Nanobody design against a YCII-related domain-containing protein

Target sequence: MAEFAPSIDKLSEKVFLVLAYDDDSNRSVRESHLDEHLEFIEMNYQRYLTCGPLRLPEERKIIGSFFMVCAENEEVLNEFLKQDPYFKNELYEKIRILNATPAAGSWMGGVIWNNAEEIRPNAS

Starting nanobody (numbered sequentially, like the target): EVQLLESGGGLVQPGGSLRLSCAASGRTSDIYGMGWFRQAPGKGREFVATIYWKSGSTYYGDSVKGRFTISRDNSKNTAYLQMNSLRAEDTAVYYCAAVDAYLRKVYREELYDYWGQGTQVTVSS

Predicted structure:
Amino acid sequence: MAEFAPSIDKLSEKVFLVLAYDDDSNRSVRESHLDEHLEFIEMNYQRYLTCGPLRLPEERKIIGSFFMVCAENEEVLNEFLKQDPYFKNELYEKIRILNATPAAGSWMGGVIWNNAEEIRPNAS
Amino acid sequence: EVQLLESGGGLVQPGGSLRLSCAASGRTSDIYGMGWFRQAPGKGREFVATIYWKSGSTYYGDSVKGRFTISRDNSKNTAYLQMNSLRAEDTAVYYCAAVDAYLRKVYREELYDYWGQGTQVTVSS
């Protein structure tokens, strides 16, 4: 049967969504440690599914960063994140960590199901 | 939504002790940390203590360090504040608060997501 999107394998490793919001009193860290931060990201890019800055809609000011990180558990995740110059230098004041299941996306190349029954009864 | 219910407040003599409890209900999986703030008449809210749920790490305001102990019972979704060597200046409404994230600055009340209604503690002879 033809499908609307290609079927792809679910990732075997856990994925964490990390939402990190800047401390306004430390915002200078974002600029002063940018080169080191970008180097850290480049050296470790395979640990990330994606990451980047956050802004409120239609605003130019960066208010935080998001990271989607492959890690076995929260302890491993935290040991990894604290090596990032932005975490090391206390850029962020509030950090929320969630488990996520990457299930579909153009960058992923499709969806992780062959049919709705694979995901619908017990999705997530 | 998380609801927080404080208990254990009351009247006590200087030098005495009280134990406050804060029971969480609702979507308690959202709780990353719980803590206490207090507000004396005519003053702003003052940070008292916070504990992180998984790690058990504790943080105290300077004015209560050594006299107050925060603890938790994860199975009951409850945080406790043991208050010893109470003084008149500890008289305040004590508010339980909870947060769904790690906070760099636990003393900043505006970063906490959920709040209880408060319980009165009065230290008087």

All structures and binding effects here are computed predictions, not measurements.

1. Nanobody D100 forms salt bridges with target K94 and R96, A101 rests against both, and K105 pairs with target D23. Is the D100->W + A101->D + K105->T variant predicted to bind worse? Result: Yes, far worse. No reliable pose emerges. Lost charge pairs are a plausible cause, though no single change can be blamed.

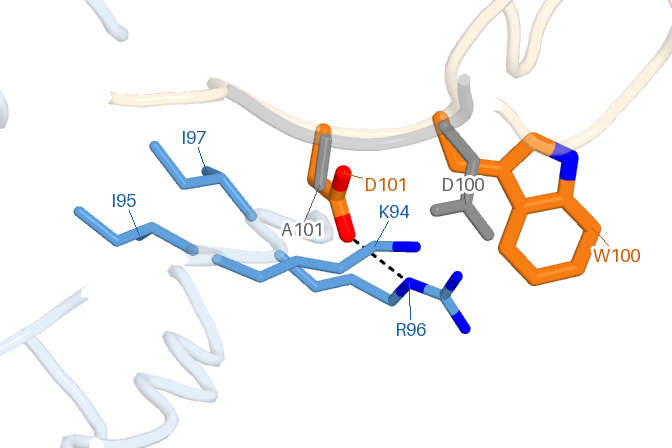
A101->D and D100->W near target K94 and R96, with old side chains gray, new ones orange and target residues blue. The close-ups each come from a single predicted structure, whose polar contacts are dashed; a bond that most other predictions lack is treated as absent in the text.

2. Is K105->Y alone, replacing the lysine paired with target D23, bad news for predicted binding? Result: Yes, modelled binding suffers. The nanobody's placement becomes uncertain, perhaps because the starting loop relies on that salt bridge.

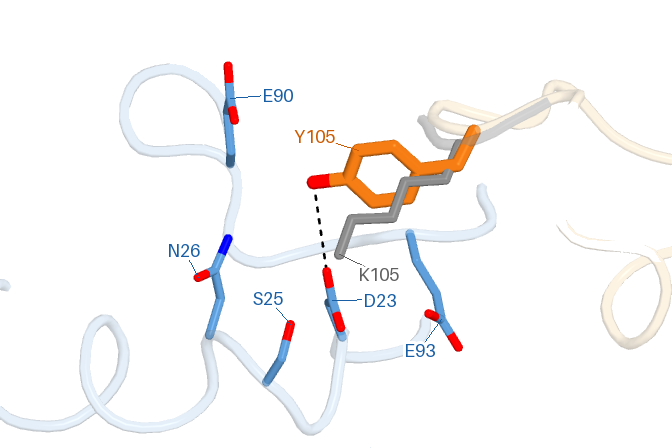
K105->Y near target D23, S25 and E93.

3. Nanobody Y102 makes a backbone-to-backbone hydrogen bond with target I95. Does Y102->E improve the modelled fit? Result: No, predicted binding worsens. There is no dependable pose to inspect, but a charged side chain may suit the nonpolar target I95 poorly.

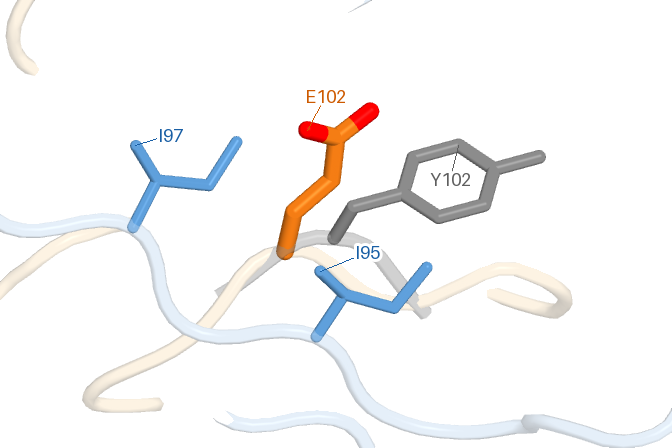
Y102->E near target I95 and I97.

4. Nanobody K54 pairs with target E74, Y102 bonds to target I95, and L103 lies against target K94. Is K54->H + Y102->F + L103->Q expected to weaken binding? Result: Yes, predicted binding falls sharply. The pose is unresolved; losing a salt bridge and a nonpolar contact may both matter.

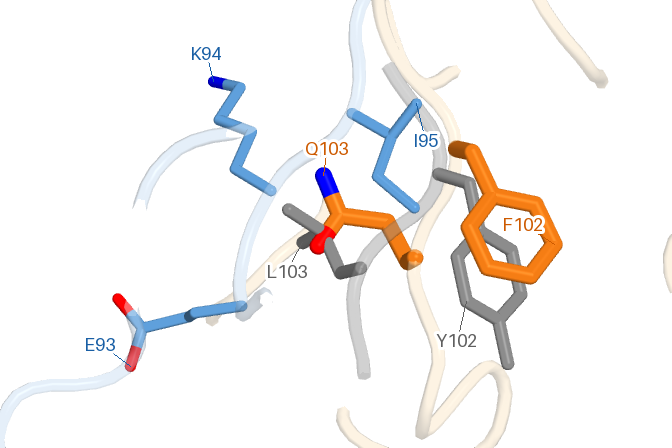
Y102->F and L103->Q near target E93, K94 and I95.

5. Nanobody Y102, L103 and K105 meet target I95, K94 and D23, respectively. Is Y102->W + L103->H + K105->H bad news? Result: Yes, predicted binding suffers greatly. The new contacts cannot be trusted, but histidine probably replaces neither leucine's nonpolar surface nor lysine's steady charge.

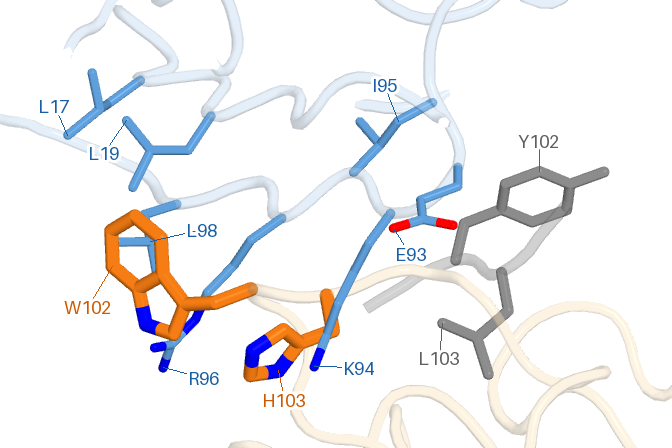
Y102->W and L103->H, laid onto the earlier design's pose, near target E93, K94 and I95.

6. Nanobody K54 pairs with target E74, A101 touches target K94 and R96, and Y102 bonds to target I95. Does K54->R + A101->V + Y102->R improve complementarity? Result: No, computed binding is far worse. No clear pose forms. Added bulk and positive charge near the target's basic residues could be responsible.

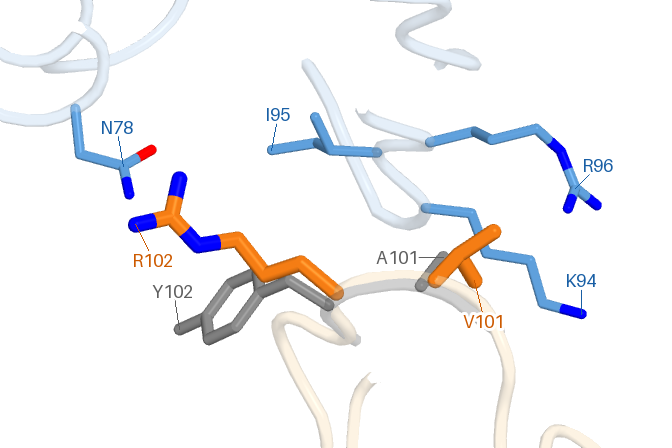
Y102->R and A101->V near target K94, I95 and R96.

7. Nanobody A101 and Y102 line target residues 94 to 96, while K105 pairs with target D23. Is the A101->G + Y102->W + K105->H variant predicted to bind worse? Result: No, about equally, and the starting nanobody remains the best design so far. W102 keeps the backbone bond and adds packing against target I95. However, G101 only grazes the target, H105 has no lasting contact, and nanobody L111 loses its backbone hydrogen bond to target K94. Gains and losses may cancel.

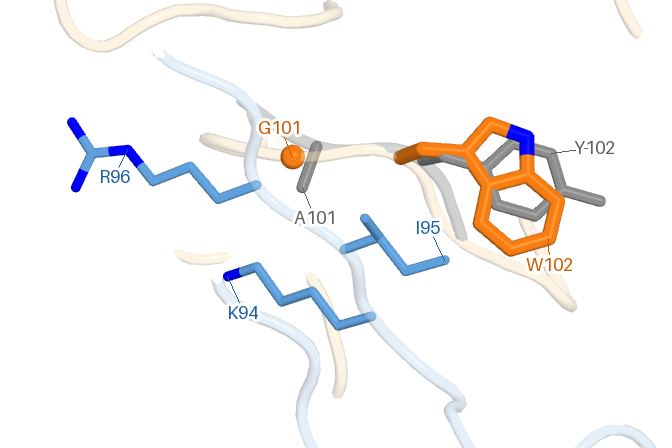
Y102->W and A101->G near target K94, I95 and R96.

8. Nanobody Y102 bonds to target I95, and L111 leans on target E93 while bonding to target K94. Does Y102->M + L111->V spell trouble? Result: Yes, predicted binding suffers. With the pose uncertain, the lost aromatic ring and valine's shorter reach are only possible explanations.

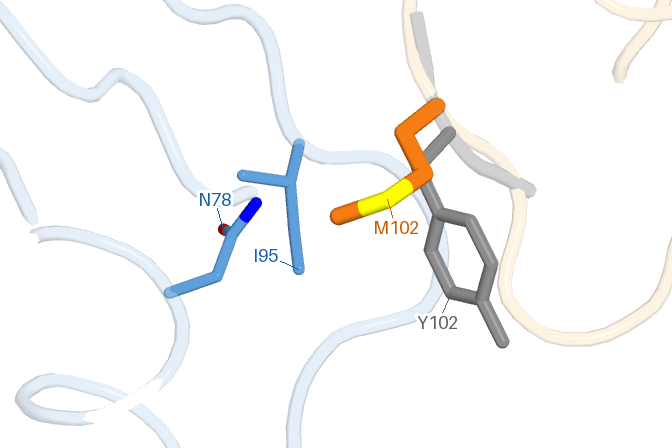
Y102->M near target N78 and I95.

9. Nanobody R108 forms salt bridges with target D23 and E93. Does R108->K improve the fit? Result: Yes, predicted binding improves, and the change is carried forward. Lysine makes the same salt bridges, so the contacts do not explain the gain.

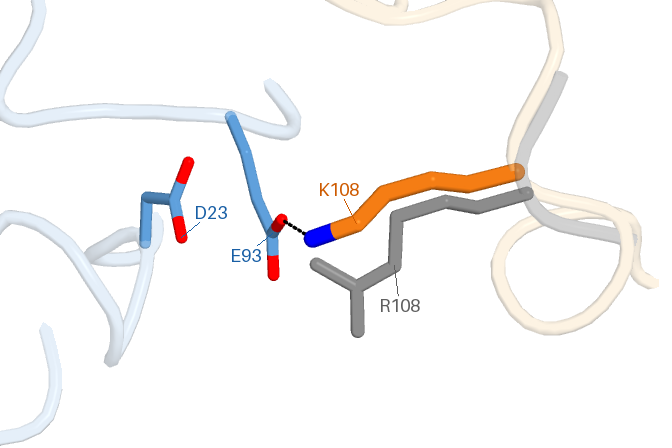
R108->K near target D23 and E93.

10. Nanobody K105 pairs with target D23, while E110 has no stable target contact. Is the K105->Y + E110->S variant predicted to bind worse? Result: Yes, worse than the best design so far. Y105 hydrogen-bonds to target D23 and rests on target E93, which may not repay the lost salt bridge in this setting.

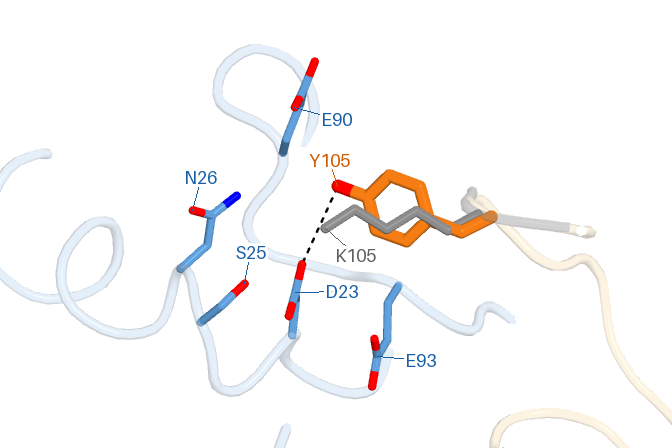
K105->Y near target D23, N26 and E93.

11. Nanobody D100 and A101 engage target K94 and R96. Nanobody R104 pairs with target E90 and bonds to the backbones of target Y92 and E93. Is D100->Y + A101->Y + R104->S bad news? Result: Yes, modelled binding suffers badly. No convincing pose remains, plausibly because salt bridges vanish while large rings crowd the interface.

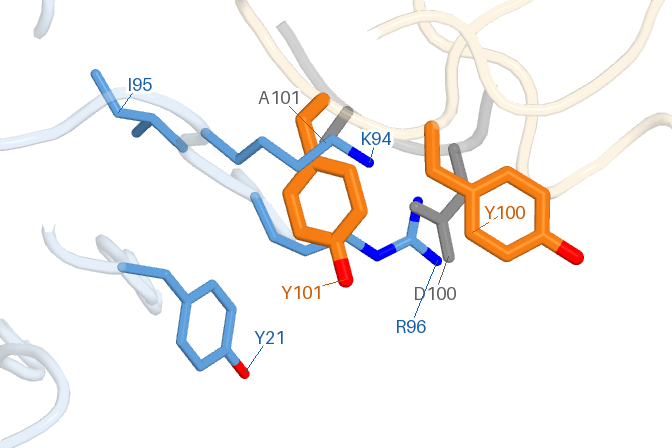
A101->Y and D100->Y near target Y21, K94 and R96.

12. Nanobody Y102 bonds to target I95, L103 touches target K94, and E110 has no steady partner on the target. Does Y102->W + L103->I + E110->S improve complementarity? Result: Yes, predicted binding improves, and all three changes are kept. W102 adds packing against target I95, and I103 still touches target K94. Nanobody D30 gains a salt bridge to target R96, while K108 loses its bridge to target D23. Tryptophan's broad ring may help, as trial 7 also hints, but its effect is not isolated.

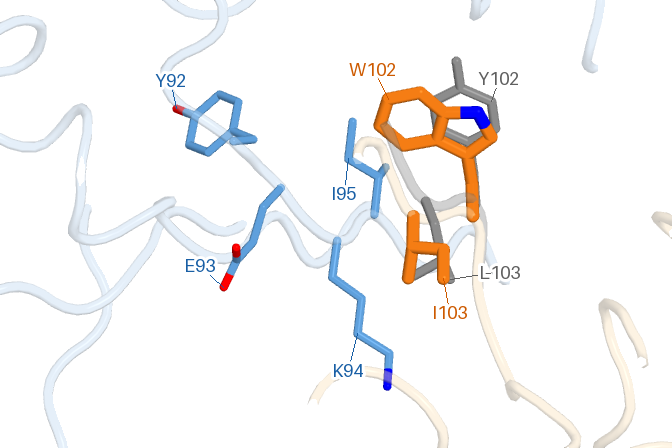
Y102->W and L103->I near target E93, K94 and I95.

13. Nanobody D30, R104 and K105 pair with target R96, E90 and D23, respectively, and K105 also bonds to target S25. Is the D30->G + R104->K + K105->Y variant predicted to bind worse? Result: No, better, and it becomes the best design so far. K104 takes over the salt bridge to target D23 and bonds to the backbones of target E90 and E93. Y105 hydrogen-bonds to target D23 and lies against it and target E93, which W102 now also touches. G30 loses contact, nanobody D113 gains a bridge to target R96, and D100 loses its bridge to target K94. Tyrosine may work here, unlike in trials 2 and 10, because K104 supplies the charge it removes.

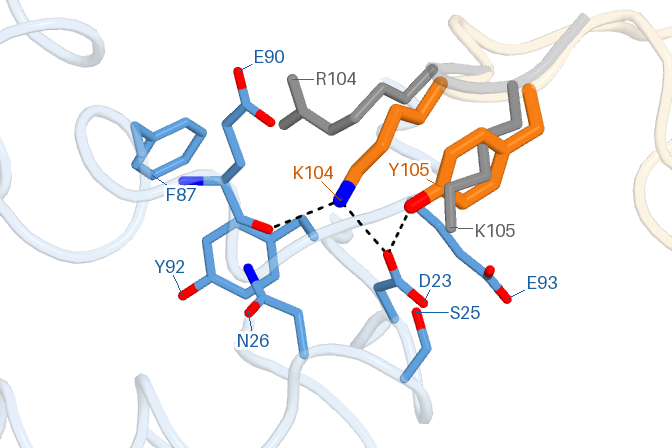
R104->K and K105->Y near target D23, E90 and E93.

14. Nanobody D100 pairs with target R96, W102 covers target E93 and I95, and K104 pairs with target D23. Is D100->L + W102->Y + K104->R bad news? Result: Yes, predicted binding drops steeply. L100 merely rests against target R96, Y102 keeps target I95 but not E93, and R104 no longer engages target D23. The lost salt bridges are a likely cause.

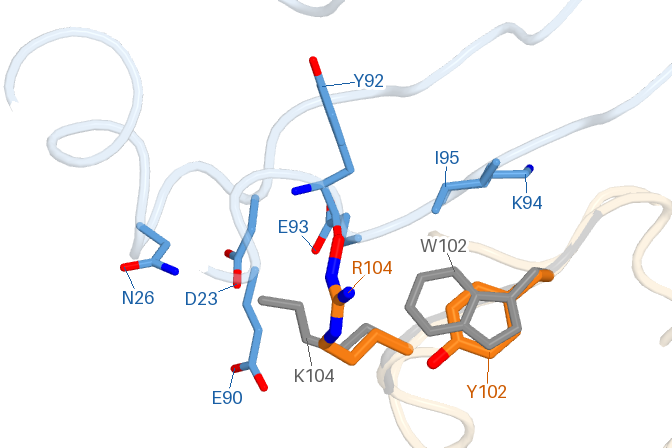
K104->R and W102->Y near target D23, E90, E93 and I95.

15. Nanobody V99 grazes target K94, I103 packs against it, and Y105 engages target D23 and E93. Does V99->I + I103->V + Y105->K improve the fit? Result: No, computed binding worsens. V103 still meets target K94, but I99 has no lasting contact and K105 only brushes target D23. Nanobody D100 regains its bridge to target K94, while W102 loses target E93 and D113 loses target R96. With K104 already serving target D23, a second lysine may offer less than tyrosine's packing.

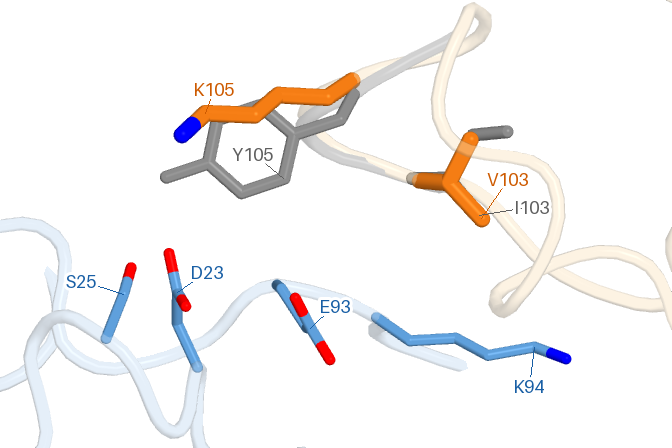
Y105->K and I103->V near target D23, E93 and K94.

16. Nanobody Y32 in CDR1 and Y52 in CDR2 make no persistent target contact. Is the Y32->L + Y52->D variant predicted to bind worse? Result: No, better, and both changes are kept. Neither new residue contacts the target steadily, so the contacts leave this gain unexplained.

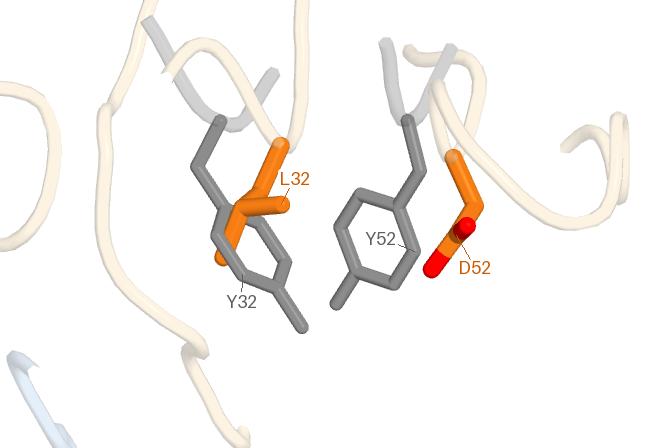
Y32->L and Y52->D, with no target residue close enough to draw.

The overall best design comes from trial 16 and is predicted to bind far better than the start, with a confidently modelled interface. It carries D30->G + Y32->L + Y52->D + Y102->W + L103->I + R104->K + K105->Y + R108->K + E110->S.

Final sequence: EVQLLESGGGLVQPGGSLRLSCAASGRTSGILGMGWFRQAPGKGREFVATIDWKSGSTYYGDSVKGRFTISRDNSKNTAYLQMNSLRAEDTAVYYCAAVDAWIKYVYKESLYDYWGQGTQVTVSS

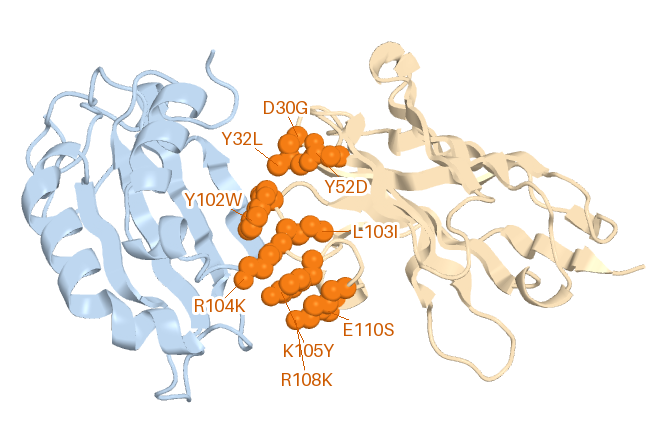
The whole final complex, with the target pale blue, the nanobody pale orange and changed side chains as orange spheres.

The predictions favor an interface carried by CDR3, with backbone hydrogen bonds to target residues 93 to 95 and matching charges around them. Acidic nanobody D100 and D113 face the basic patch of target K94 and R96, while nanobody K104 and K108 pair with target D23 and E93, respectively. For packing, the favored nanobody has a small alanine at 101, tryptophan at 102, and aliphatic side chains at 103 and 111. Tyrosine at 105 is favored only in designs that also have lysine at 104.

The predictions argue against glutamate at 102, or giving up the charge at 105 without a replacement beside it. Bulky residues at 100 and 101, polar ones at 103 and a shorter side chain at 111 also look best avoided, although that evidence comes only from combined changes.